# Side-chain preferences at the pocket of a Xanthomonadales histidine phosphatase

A histidine, immediately following an arginine, marks the site considered here: it is the signature residue of the family to which the target, a histidine phosphatase family protein from Xanthomonadales, belongs. The binder is a helical minibinder of 65 residues. Every structure and every effect on binding described here is computed, not measured.

Target sequence: MSNSPRLTLFRHAHAESPVSGQGDHERSLSARGVEEARAAGQWLAAQAAPQSVLVSSSRRTQETWEQARWNGAPAAQTESRIYEATPGQLLDILDAQGDADVLLVGHNPGFEELVALLTSGVSGDHRGMPPGGIAVLSRPPGSAWEPACATLLEFWSP

Starting binder sequence: MSEGERKAELIDEMLREMPMEAEDPDETVHYFRRLLERGYEREAEELYEDVERRYEEWRRRERNR

Modelled complex:
Amino acid sequence: MSNSPRLTLFRHAHAESPVSGQGDHERSLSARGVEEARAAGQWLAAQAAPQSVLVSSSRRTQETWEQARWNGAPAAQTESRIYEATPGQLLDILDAQGDADVLLVGHNPGFEELVALLTSGVSGDHRGMPPGGIAVLSRPPGSAWEPACATLLEFWSP
Amino acid sequence: MSEGERKAELIDEMLREMPMEAEDPDETVHYFRRLLERGYEREAEELYEDVERRYEEWRRRERNR
Repeated sequence: MSNSPRLTLFRHAHAESPVSGQGDHERSLSARGVEEARAAGQWLAAQAAPQSVLVSSSRRTQETWEQARWNGAPAAQTESRIYEATPGQLLDILDAQGDADVLLVGHNPGFEELVALLTSGVSGDHRGMPPGGIAVLSRPPGSAWEPACATLLEFWSP
Repeated sequence: MSEGERKAELIDEMLREMPMEAEDPDETVHYFRRLLERGYEREAEELYEDVERRYEEWRRRERNR
């Protein structure tokens, strides 16, 4: 009955290097990153809308979504577990979403590794994901996000 | 200095020498350290080896240009 669930992985845009005394979690987008996030948002707005949006707690991911979100985008929820998550930890987050179409805003290397894990079954066989890059994956309904379960539908970058 | 800390510093150095377009050294180093802190030693080793492989390939290309 349900459509094939979609997963959109949106890596944060280019971020400034930390200034003295600044923790990694607090790094902000660069001016380049702001433009990348806006371009990503224009592209996302032309795609099928997700049902939920989960954004890592870090400043750079929060700023990426704030710059990318479009009129009518779903309200985002902050999900601190995405910050520095392994592919396995990302799968745990996704299991709670069931068959919903989900967009995650997060980080490499976890995101590029997760794309590889879900498509080829081997996380080390990754294609890379540039700052502001987006991967859209689908799987059969009624299954789970698990190794080699998914088809890569789109791979976009600014 | 522990072996893990030495590898974290090497990751940082290697990534900062390569082109910056796709790389965020701060992000990758923090992820590597967190893998070790969480006891994911195999995953940390695989990450180090991936960075090293990409770095050595990049260096060979630079020498041949």

Each mutant is made from, and compared with, the working design, meaning the best sequence up to that point.

## Helices 2 and 3 and the loop between them

Variant E46R, a charge reversal on binder helix 3, is predicted to behave as a compromised binder. Neither it nor the starting design settles into a reliable pose, so contacts cannot explain the result.

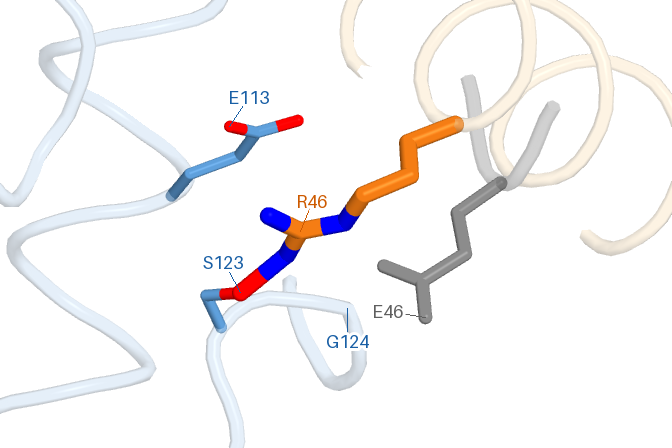
E46R near target E113, S123 and G124, with the old side chain gray, the new one orange and target residues blue. In every panel, a dashed line is a polar contact in that particular model; a bond that most other predictions lack is treated as absent in the text.

Under R34H+L35T, on helix 2, the predicted affinity moves downward. The pair gives up a positive charge and a helix-favoring hydrophobic residue, but the binder's placement remains uncertain and neither edit can be singled out.

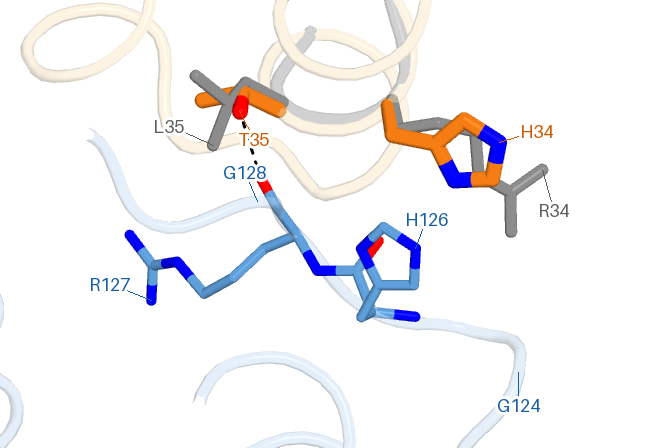
R34H+L35T with target G124, H126, R127 and G128, the old binder laid onto the new pose.

In the Y40L variant, computed recognition of the target is greatly improved. The binder now adopts a defined pose, in which its loop residue L40 only grazes target T86. So light a contact hardly explains the gain; the benefit may lie in removing a bulky aromatic ring that suits this loop poorly. Y40L enters the working design.

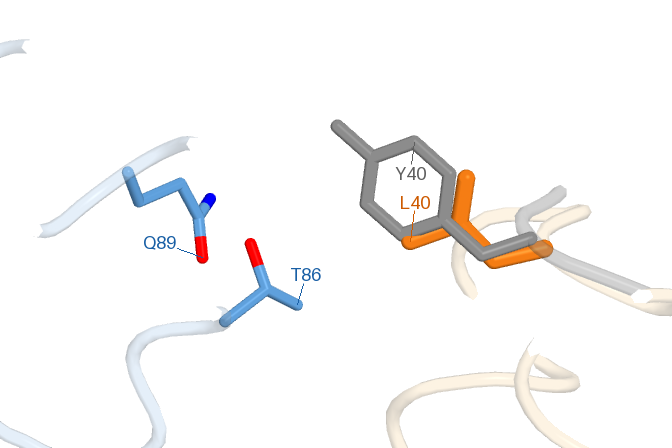
Y40L beside target T86 and Q89.

## The surface around target P109, H126 and T86

Variant E23L is modelled as an improved binder. The glutamate, in the loop before helix 2, has no stable partner, whereas leucine rests against target P109, whose nonpolar ring suits it. The loop appears to seat better: the backbones of binder E21 and A22 gain hydrogen bonds to target R11 and N108, respectively, and A22 meets target G128, although binder E27 stops packing against target H107. The edit is kept.

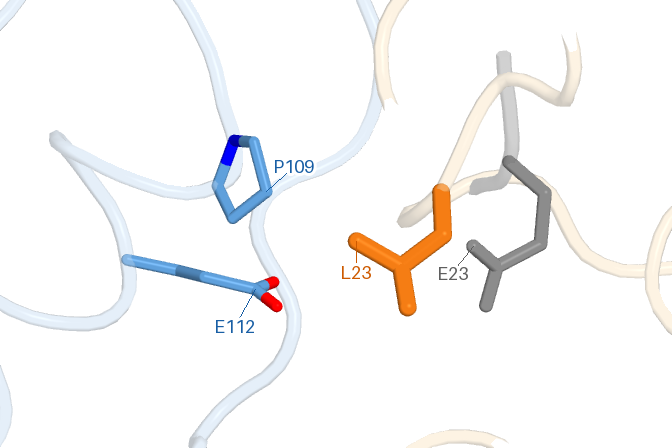
E23L with target P109 and E112.

Under D50Y, the expected affinity falls sharply. The helix 3 aspartate lies against target H126 and hydrogen-bonds to it, despite the like charge of target E112 nearby. With tyrosine the binder no longer docks reliably, which suggests too little room for a large ring.

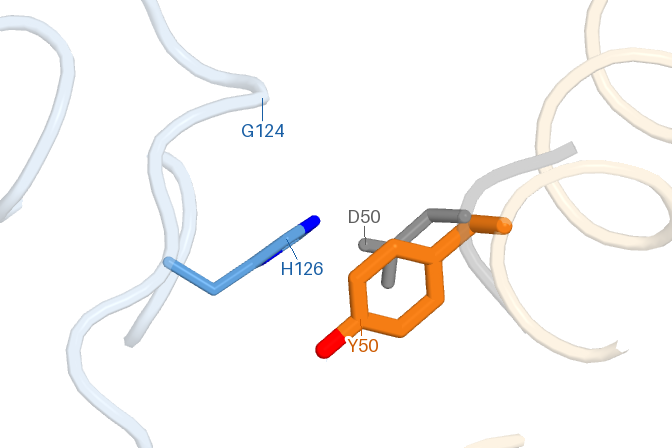
D50Y near target G124 and H126, the mutant laid onto the earlier design's pose.

With E46R, now made on the Y40L+E23L background, predicted recognition is better than in the working design. Glutamate holds no lasting contact, and arginine merely brushes target S123; a more favorable charge near the target's acidic E112 and E113 may contribute. The edit is carried forward, and its earlier failure shows that an outcome can depend on the surrounding sequence.

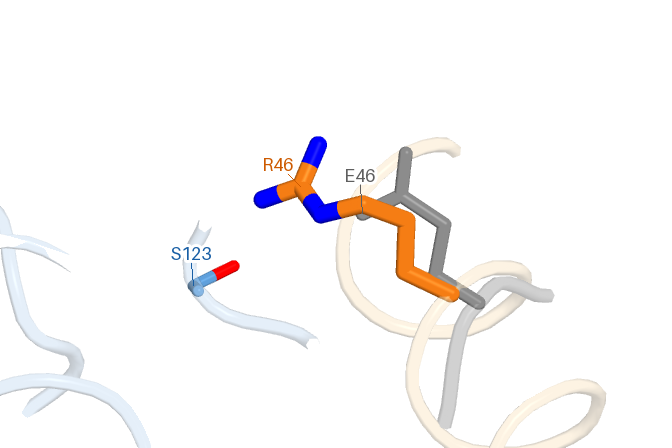
E46R beside target S123.

Variant L40V behaves, in the prediction, as a severely compromised binder. The shorter, beta-branched valine loses leucine's faint contact with target T86. The penalty seems too large for that loss alone, so the shape of the loop may also suffer.

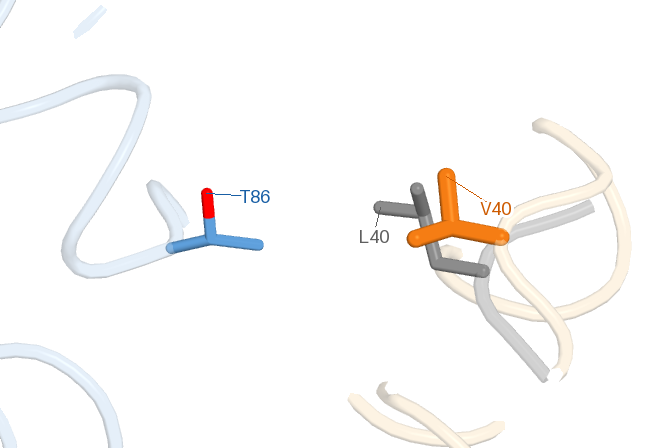
L40V with target T86.

Under R34S+D50N, the computed affinity moves upward. On helix 2, serine replaces arginine's salt bridge and packing with a hydrogen bond to the same partner, target E84. On helix 3, asparagine preserves the hydrogen bond to target H126 while removing a negative charge beside target E112, and binder R54 comes to lie against H126. Relief of repulsion is a plausible cause, but the two edits are not separated. Both are retained.

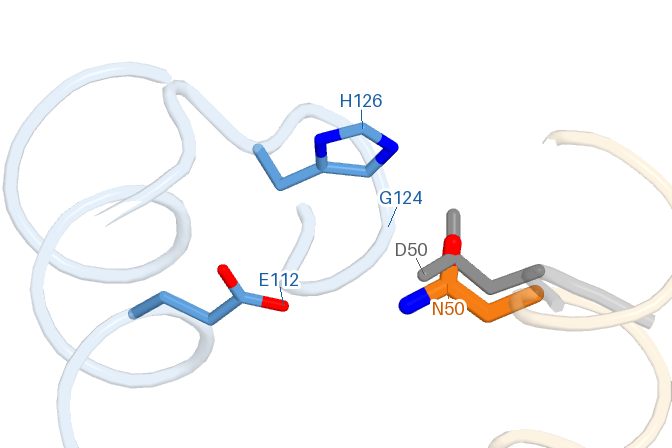
The D50N edit with target E112, G124 and H126.

## The pocket and the loop leading into it

In the M20A variant, modelled recognition is poorer than in the working design. Neither side chain at this loop position engages the target steadily, yet the hydrogen bond from binder N50 to target H126 disappears. The effect seems indirect, perhaps because methionine supports the binder's own structure.

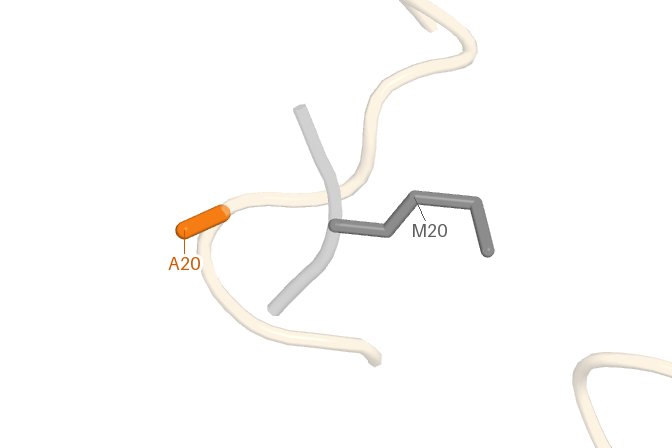
M20A, with no target residue close enough to be drawn.

Variant L23F is predicted to be a weaker binder. Phenylalanine gives up leucine's packing against target P109 and only skims target E112 and H126. Hydrophobicity alone appears insufficient here, with the aliphatic shape fitting better than a flat ring.

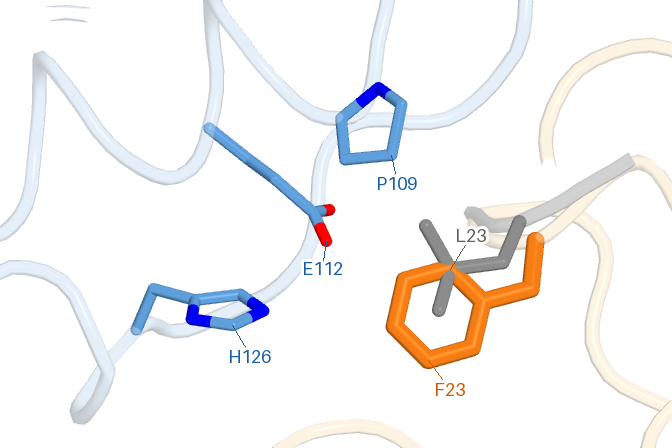
L23F among target P109, E112 and H126.

Under E27Q+R54Y, the predicted affinity drops steeply. Binder E27, on helix 2, forms salt bridges with target R11 and R60 and hydrogen bonds with target H12 and H107, much as a phosphate might. Neutral glutamine exchanges all this for a hydrogen bond to the backbone of target N108. On helix 3, tyrosine abandons R54's salt bridge to target E112 and its packing against H126, leaning on target R127 instead.

Binder L47 and N50 also lose their respective contacts with target P109 and H126. Removing the anion from the pocket probably costs much, although the damage cannot be divided between the edits.

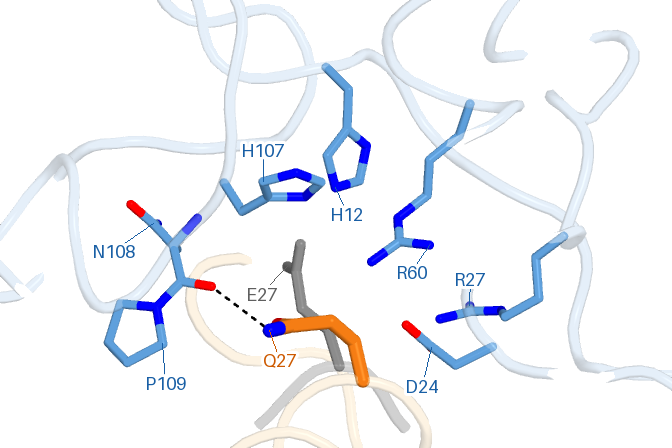
The E27Q edit amid target H12, D24, R27, R60, H107, N108 and P109.

## The flanks at target T86 and G124

In the L40M variant, computed recognition is about equal to that of the working design, which keeps its leucine. Methionine packs more fully against target T86 without evident benefit. Taken with tyrosine and valine, this suggests that the position prefers a fairly long, nonaromatic side chain unbranched near the backbone.

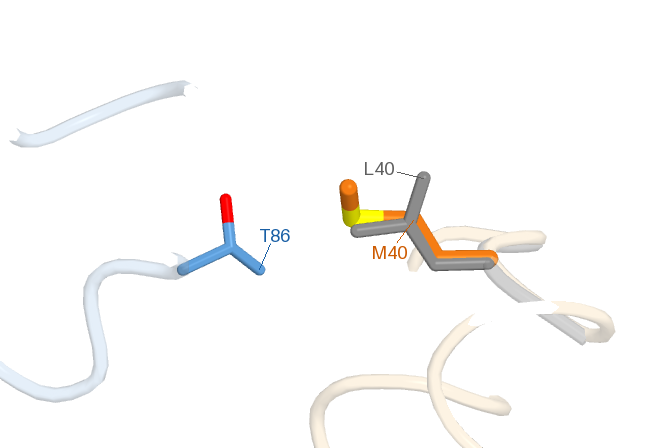
L40M beside target T86.

Variant R53W is modelled as roughly equivalent to the working design and is not adopted. The helix 3 arginine donates a hydrogen bond to the backbone of target G124, while tryptophan finds no consistent partner. That bond therefore seems to contribute little.

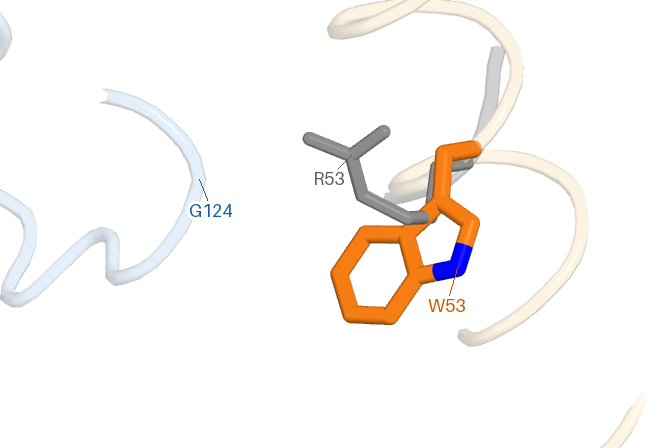
R53W near target G124.

Under T28H+N50G, the expected affinity declines. Histidine, on helix 2, packs against target P109 where threonine scarcely reaches it, but glycine loses the hydrogen bond to target H126. Binder E21 and A22 also lose backbone bonds to target R11 and N108, respectively, and A22 leaves target G128. Histidine may displace that loop, or glycine may loosen helix 3; this mutant cannot distinguish the two.

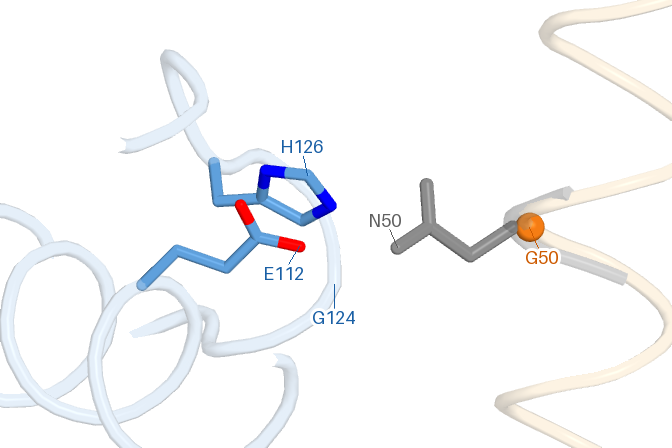
The N50G edit with target E112, G124 and H126.

## The rim of the pocket

In the E21Q variant, predicted recognition is far poorer. The loop glutamate makes a salt bridge with target R32 and a backbone hydrogen bond to target R11, and glutamine keeps neither. The bonds from binder A22 to target N108 and from binder N50 to target H126 go as well. Since the side chains are similar in size, the charge probably anchors this loop.

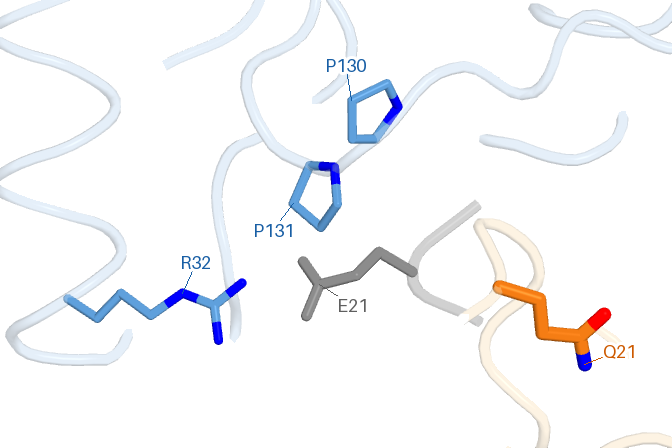
E21Q with target R32, P130 and P131.

Variant D26Y is computed to bind about as well as the working design and is set aside. Aspartate, early in helix 2, lies against target P18; tyrosine extends this packing to target D24 and R27, and binder E43 now meets target T86. The binder's own D24, however, loses its salt bridge with target R27, which may cancel the gain.

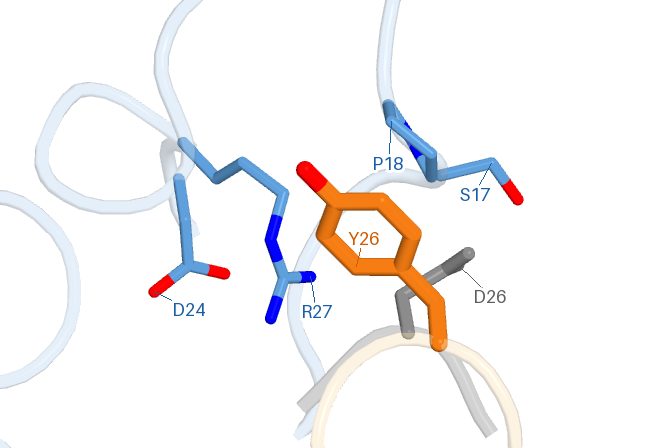
D26Y with target S17, P18, D24 and R27.

Under A22M, the predicted affinity hardly moves, and alanine stays. Both residues bond through the backbone to target R11 and N108 and rest against target G128, so side-chain identity seems secondary. Binder E21 gains packing against target P131 while binder N50 loses its bond to target H126, suggesting that this bond is not indispensable.

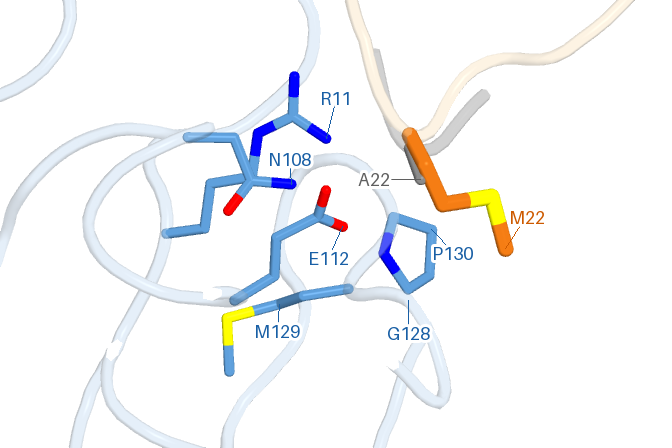
A22M among target R11, N108, E112, G128, M129 and P130.

## The interface as a whole

The best design carries E23L+R34S+Y40L+E46R+D50N. It is predicted to bind far better than the starting sequence, and its interface is modelled with confidence.

Final binder sequence: MSEGERKAELIDEMLREMPMEALDPDETVHYFRSLLERGLEREAERLYENVERRYEEWRRRERNR

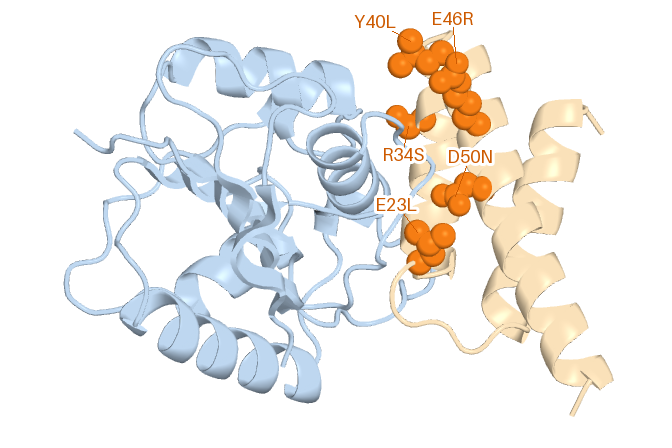
The final complex, with the target pale blue, the binder pale orange and side chains that differ from the start as orange spheres.

The predictions favor a binder that answers the target's arginines with acidic side chains: E21 for target R32, D24 for target R27, and E27 in the pocket formed by target R11, H12, R60 and H107. Of these, only E21 is tested alone. Beside them, binder position 22 supplies backbone hydrogen bonds, and leucines 23 and 47 cover target P109. Binder position 40 favors leucine or methionine despite its modest contact.

Further out, the preferred surface is largely polar. Binder H30, S34 and R38 hydrogen-bond to target E84, while helix 3 presents a compact, neutral N50 and a positive R54 toward target H126 and E112. Arginine is favored at binder position 46 once the pose is established, and positions 22, 26 and 53 tolerate the larger residues tried without gaining from them.

The predictions disfavor neutralizing binder E21, shortening M20 to alanine, placing glutamate or phenylalanine at 23, tyrosine or valine at 40, or tyrosine at 50. They also disfavor the paired edits R34H+L35T and T28H+N50G and, more strongly, the joint removal of the charges on binder E27 and R54.